# Fitting an antibody Fv to addiction module antidote protein

This site on addiction module antidote protein mixes tyrosines and leucine with glutamates and lysines, mostly on helices. A binder must cover the nonpolar surfaces without stripping water from charges it cannot pair.

Target sequence: MNKFKELLQEKGYTAYRLNKEHGIPTNTVNDLCNGKTAFSKIRVETALKLSQSLGMTIEEIYLYLYE

Starting Fv: VH: QVQLVQSGAEVKKPGSSVKVSCKASGGTLKDQIISWVRQAPGQGLEWMGWILQLIGLKNYAQKFQGRVIITADESSNTAYMELNSLKSEDTAVYYCAKRFREESSNSGGGTSQIKEIWGQGTMVTVSS VL: DIVLTQTPLSLPVSLGDQASISCRSSQSVLNGNGFVKLHWYLQKPGQSPKLLIYKASNRASGVPDRFSGSGSGTDFTLKISRVEAEDLGVYFCSQSDVNLTYTFGAGTKLELK

Structure prediction before any mutation:
């Protein structure tokens, strides 16, 4: 299981919930969860929305994913 | 197989510096967190810091702030730990380490477990 | 800073015994994101440390199921159901925070009586 998908599961999020509650594109979330897109390659705007949604700084997200 | 191979033992005088290398084989270091830990003879483990070169992040233990420099070189696939202003209490084995995920051999689907890879250690002796 | 206190510091056993090692933290090891970041390592003589348990209760890859971890908050336990000769060595607990700042306990030496 991909680390980003694991993070979402631990936080109780799905691609659907992130889109509906925080306006994050579902394709972007799905691509992160299946490894098609690296977190380092997403738009800064999307990274900031994920930061707010997950209650983690962008650095904390990076450390979780690369741990 | 991913391996971390460290540079050889060193003997240093007080006040000098040491730079220990940690070369990865079987994978790249750029997108991995490489941690440094030391162990004085007969003592416990002491975390020193880490680097994630992909985005230029580093963190150092407060005890070593101002004396330790952790770097990585993508072209040589090698991480480095430099410790300055050496004292006799810096005599220790210095390790580099990283984690990765490994598929479970007892599972046919999507499960994985964490494994940590440690270098063999580098003995640094500081004596006059 | 979080202090990890291991007890006992030395644990004499016979092969086949059950062994139990305690790690107590000076503060809760839940980080601000709610993740438990307590880990257990074994260091055999002349070897690098080996990760046994991560996040309190998860066995690392290749670790036998005779090793188990439990606990929460400030109190954590590593158990070995049947000690084998290859299990002898020094056990360290460790904690990490969201910034991957690590501290280690002083170690528990598991040794033959």

All structures here are modelled, and every binding outcome is a prediction drawn from them, not a measurement. Binder residues are labelled heavy or light and numbered sequentially along each chain. Each mutant is compared with its parent, the best design so far.

## 1. Heavy L52R

Heavy L52, in CDR-H2, rests against target Y66. Where L52R is made, predicted affinity falls sharply. The model finds no reliable pose, perhaps because a charged side chain is costly to bury here. The parent stays.

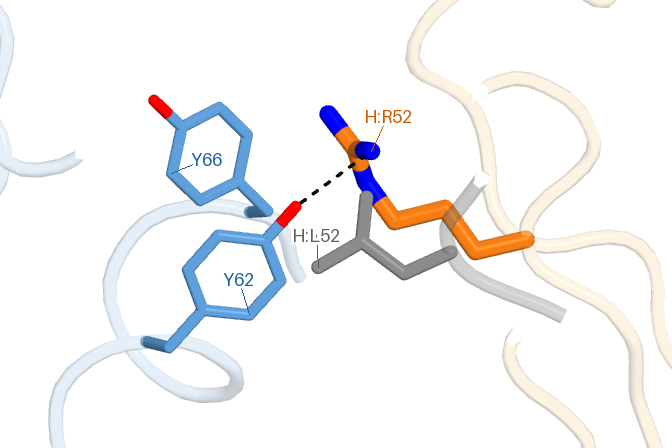
Heavy L52R near target Y62 and Y66, with the old side chain gray, the new one orange and target residues blue. The close-ups each come from a single predicted structure, whose polar contacts are dashed; the text follows the consensus of the predictions, so the two can differ.

## 2. Heavy D31E

Heavy D31, in CDR-H1, also lies against target Y66. The complex bearing D31E is predicted to be tighter than the parent's. Glutamate keeps that contact, and light N33 now meets target M56. The extra methylene may fit the ring better, though the contacts leave this open. D31E is carried forward.

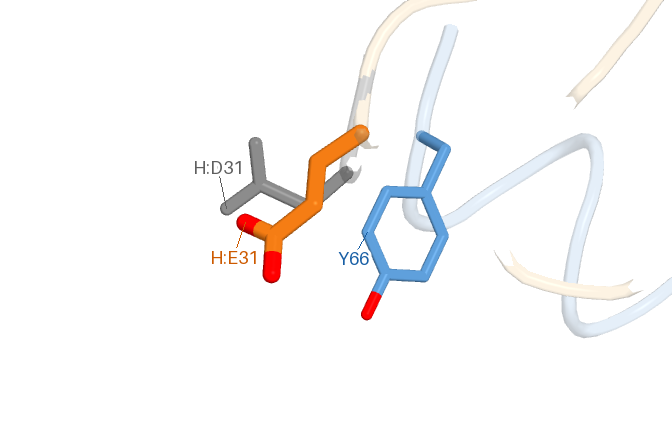
Heavy D31E beside target Y66.

## 3. Heavy L52F

Phenylalanine replaces heavy L52, which touches target Y66. For the binder carrying L52F, modelled association is favored over the parent's. The new ring reaches both target Y62 and Y66, while heavy L57 loses target L63 and light N33 loses target M56. Aromatic packing across both tyrosines probably outweighs those losses. L52F is kept.

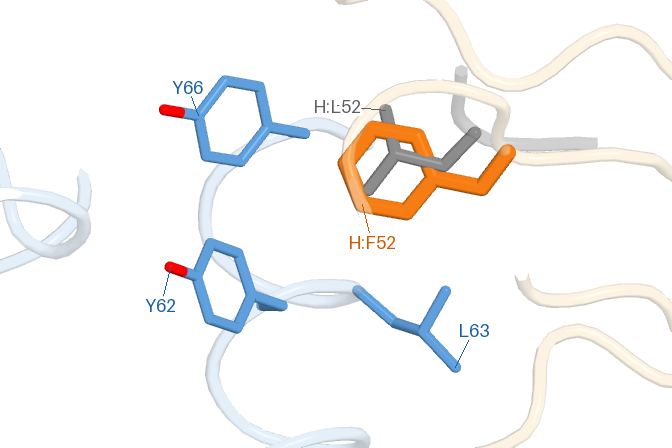
Heavy L52F with target Y62, L63 and Y66.

## 4. Heavy S112R

Heavy S112, in CDR-H3, grazes target M1. Predicted binding by the S112R mutant trails the parent's. Arginine only brushes target M1 and N2, apparently adding bulk and charge without finding a partner. Serine stays.

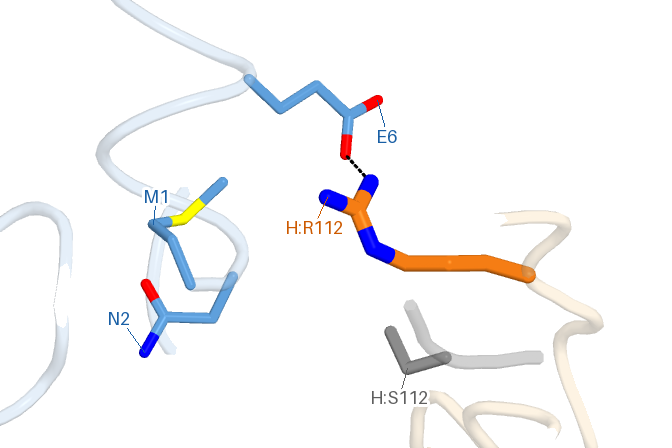
Heavy S112R with target M1, N2 and E6.

## 5. Light N33S

Light N33, in CDR-L1, makes glancing contact with target E10 and K11. The prediction for N33S is no clear effect. Serine holds no lasting contact, while light F35 gains packing against target K11 and M56. The amide seems dispensable, and the parent is unchanged.

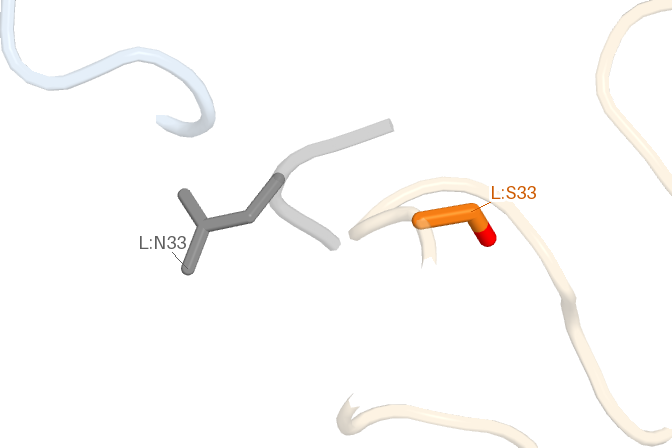
Light N33S, with the old binder overlaid on the new pose.

## 6. Heavy R101S

Heavy R101, in CDR-H3, leans on target K3, bringing positive charges together. Where R101S is made, computed affinity is preserved. Serine scarcely reaches target K3, and light F35 gains contact with target K11. Lost packing and relieved repulsion may cancel. Arginine stays.

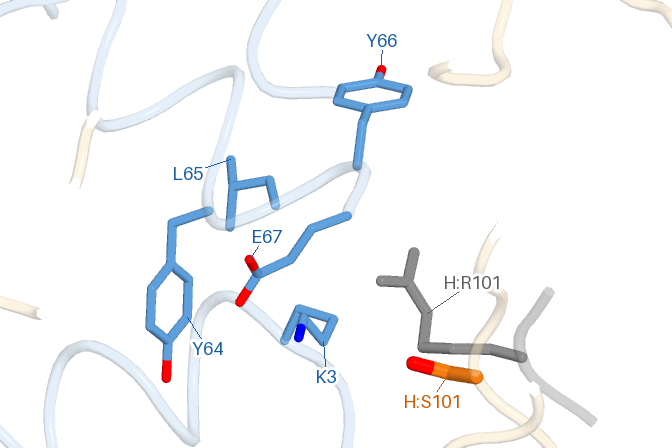
Heavy R101S with target K3 and Y64 through E67.

## 7. Heavy R99N

Heavy R99, in CDR-H3, lies against target E67 and forms a salt bridge with it. The complex bearing R99N is predicted to be far looser than the parent's. The bridge disappears, asparagine only skims target Y66, and the pose shifts. Heavy I33 and R101 make new contacts with target Y66, but heavy L54 leaves it and heavy I33 leaves target L63. The arginine likely helps orient the interface, and it is retained.

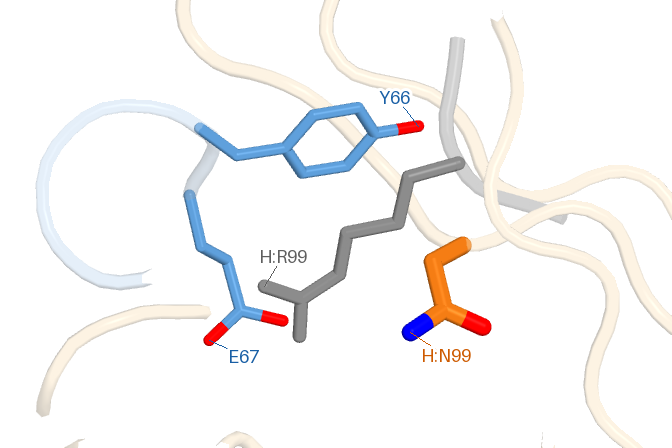
Heavy R99N near target Y66 and E67, with the old binder overlaid on the new pose.

## 8. Light G34A

Light G34, in CDR-L1, has no persistent target contact. For the binder carrying G34A, modelled association is disfavored relative to the parent's. Alanine meets target E10 and light F35 gains target K11, so the contacts do not explain the decline. Glycine stays.

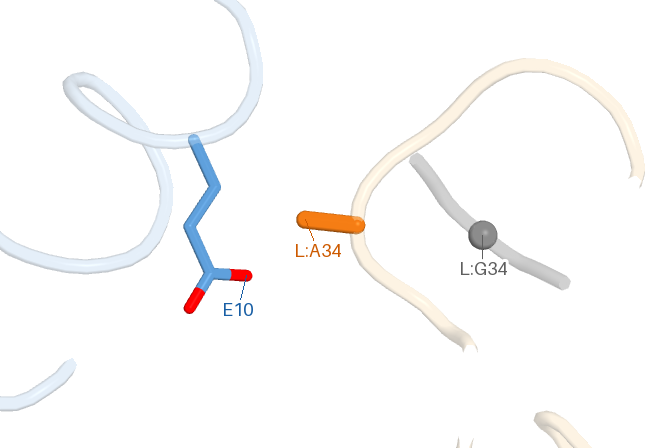
Light G34A near target E10, with the old binder overlaid on the new pose.

## 9. Light G34D

Aspartate now replaces the same noncontacting glycine. Computed binding by the G34D mutant falls behind the parent's. Aspartate makes no stable contact either. Since both neutral and acidic replacements lose ground, the loop may need glycine's backbone freedom. The mutant is set aside.

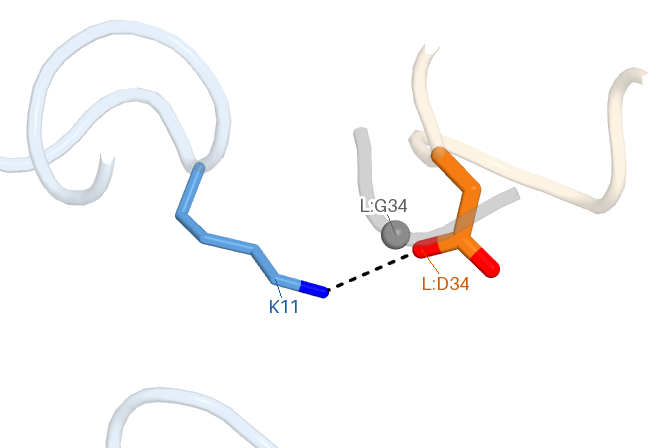
Light G34D near target K11.

## 10. Heavy F52I

Heavy F52 spans target Y62 and Y66. The prediction for F52I is strongly unfavorable. Isoleucine reaches only target Y66, and heavy I33, L54 and L57 lose target L63, Y66 and E59, respectively. New CDR-L1 contacts with target K11 and M56 do not compensate. A shorter, branched side chain probably cannot seat its neighbors as the flat ring does. Phenylalanine stays.

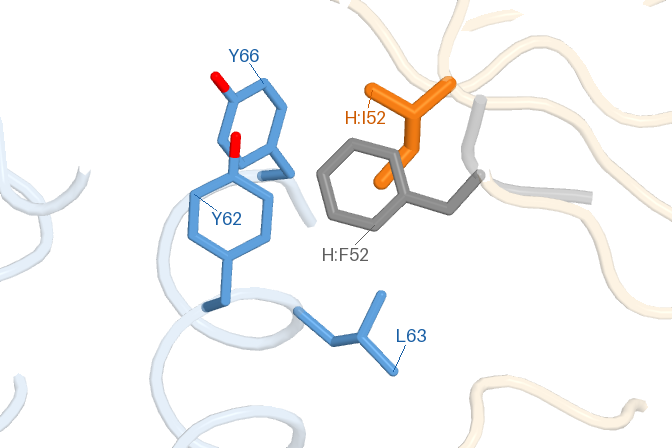
Heavy F52I with target Y62, L63 and Y66.

## 11. Heavy F52K

Lysine replaces the ring lying against target Y62 and Y66. Where F52K is made, predicted affinity drops steeply. As with arginine, no dependable pose emerges, suggesting that positive charge is poorly tolerated at this position. The parent stands.

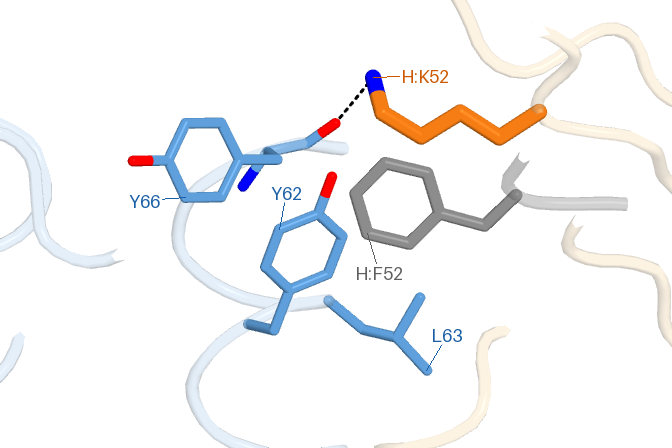
Heavy F52K with target Y62, L63 and Y66.

## 12. Heavy N106R

Heavy N106, in CDR-H3, does not consistently touch the target. The complex bearing N106R is expected to be looser than the parent's. Arginine finds no partner, and light F35 gains packing against target K11, leaving the loss unexplained. The replacement is dropped.

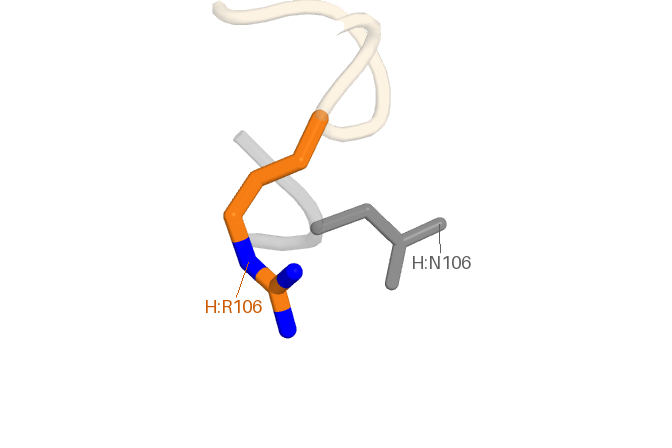
Heavy N106R, with no target residue near enough to draw.

## 13. Heavy L57S

Heavy L57, in CDR-H2, sits against target E59. For the binder carrying L57S, predicted association is favored over the parent's. Serine hydrogen-bonds to target E59, and heavy I33 gains contact with target E67. A hydroxyl donor plausibly suits the carboxylate better than a hydrocarbon does. This mutant becomes the parent.

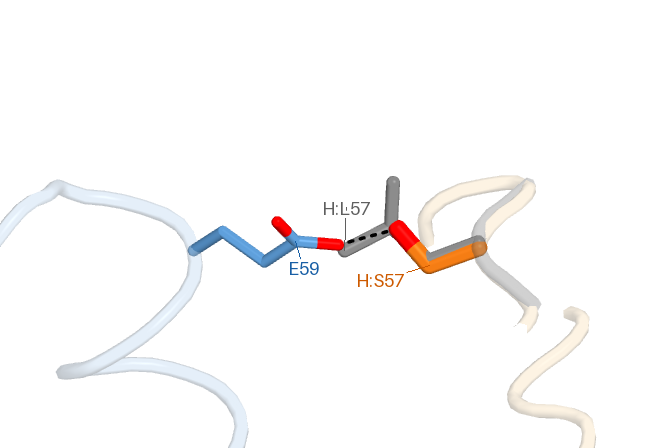
Heavy L57S beside target E59.

## 14. Light N99M

Light N99, in CDR-L3, only just reaches target E60 and L63. Modelled binding by the N99M mutant surpasses the parent's. Methionine settles against target E59, E60 and L63. Its flexible, nonpolar chain probably fills space beside the leucine and the glutamate methylenes. N99M is carried forward.

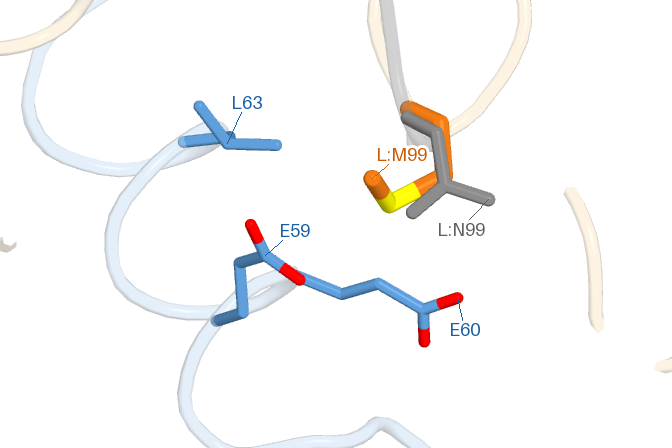
Light N99M with target E59, E60 and L63.

## 15. Light V36I

Light V36, in CDR-L1, lacks any sustained target contact. V36I is computed to be neutral. Isoleucine also stays off the target, and a backbone hydrogen bond gained between heavy G110 and target M1 brings no evident benefit. Valine stays.

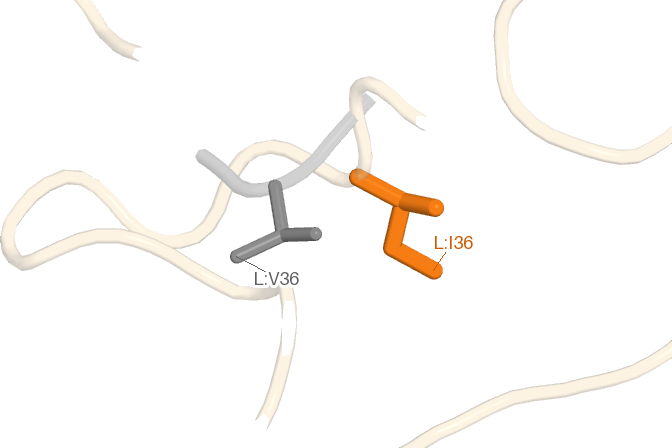
Light V36I, with no target residue near enough to draw.

## 16. Light F35I

Light F35, in CDR-L1, covers target E10 and K11. Where F35I is made, predicted affinity holds steady. Isoleucine keeps only target E10, and light K55 comes near the likewise positive target K3. An aromatic ring appears unnecessary here. The parent is retained.

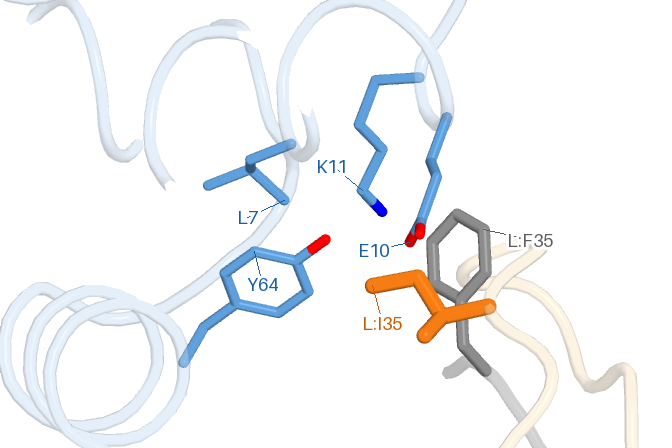
Light F35I with target L7, E10, K11 and Y64.

## 17. Heavy S112R

This replacement recurs in a parent that has since acquired heavy L57S and light N99M, and whose heavy S112 has no regular target contact. The modelled complex bearing S112R is likely no different in strength from the parent's. Arginine now lies against target M1 and forms a salt bridge with target E6. The cost of desolvating and ordering it may offset these contacts, which would also fit its earlier loss without them. Serine stays.

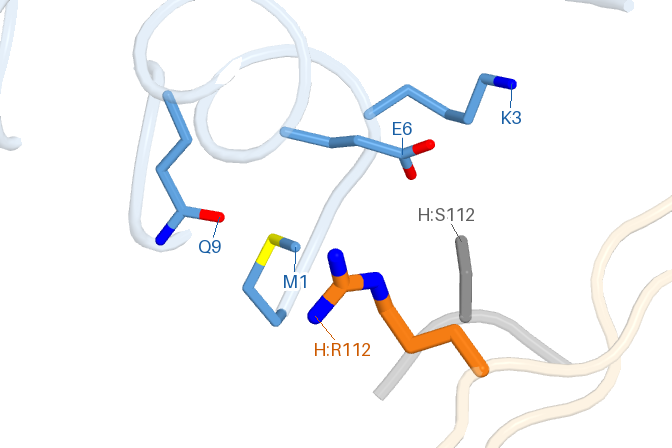
Heavy S112R with target M1, K3, E6 and Q9.

## 18. Heavy R101S

Heavy R101 still presses against the positively charged target K3. For the binder carrying R101S, computed association is on par with the parent's. Serine grazes target K3, and heavy R99 regains its salt bridge with target E67. Gains and losses again seem to balance, and the replacement is not kept.

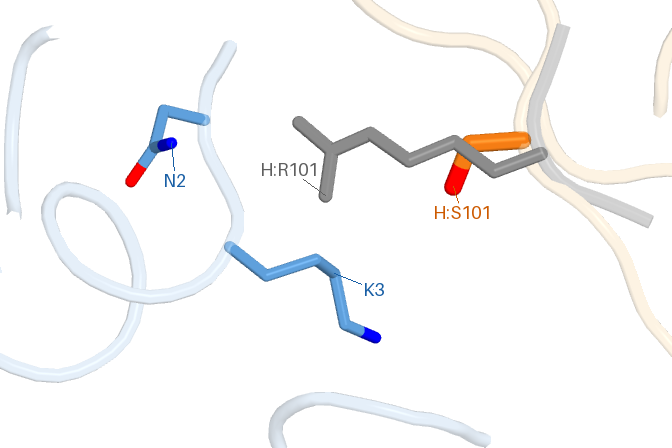
Heavy R101S with target N2 and K3.

## The resulting design

The best design combines heavy D31E, L52F and L57S with light N99M. It is predicted to bind far better than the starting Fv, and its interface is modelled with confidence.

Final Fv: VH: QVQLVQSGAEVKKPGSSVKVSCKASGGTLKEQIISWVRQAPGQGLEWMGWIFQLIGSKNYAQKFQGRVIITADESSNTAYMELNSLKSEDTAVYYCAKRFREESSNSGGGTSQIKEIWGQGTMVTVSS VL: DIVLTQTPLSLPVSLGDQASISCRSSQSVLNGNGFVKLHWYLQKPGQSPKLLIYKASNRASGVPDRFSGSGSGTDFTLKISRVEAEDLGVYFCSQSDVMLTYTFGAGTKLELK

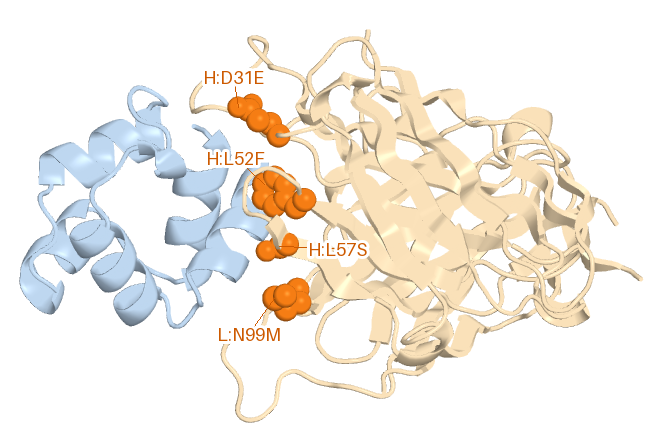
The final complex, with the target pale blue, the binder pale orange and side chains that differ from the start as orange spheres.

## What this target wants

The predictions favor a nonpolar core over target Y62, L63 and Y66. Of the residues tried at heavy 52, phenylalanine does best, spanning both tyrosines. Heavy I33, W50, L54 and I55 and light L100 complete the modelled packing, though none is tested by replacement.

Around that core, the models prefer glutamate at heavy 31 against target Y66, arginine at heavy 99 facing target E67, a small hydrogen-bond donor at heavy 57 for target E59, and methionine at light 99 across target E59, E60 and L63.

They disfavor positive charge or isoleucine at heavy 52, asparagine at heavy 99, arginine at heavy 106, and alanine or aspartate in place of light G34. Light 33, 35 and 36 and heavy 101 tolerate the replacements tried. Arginine at heavy 112 is neutral at best, so a new salt bridge alone need not improve predicted binding.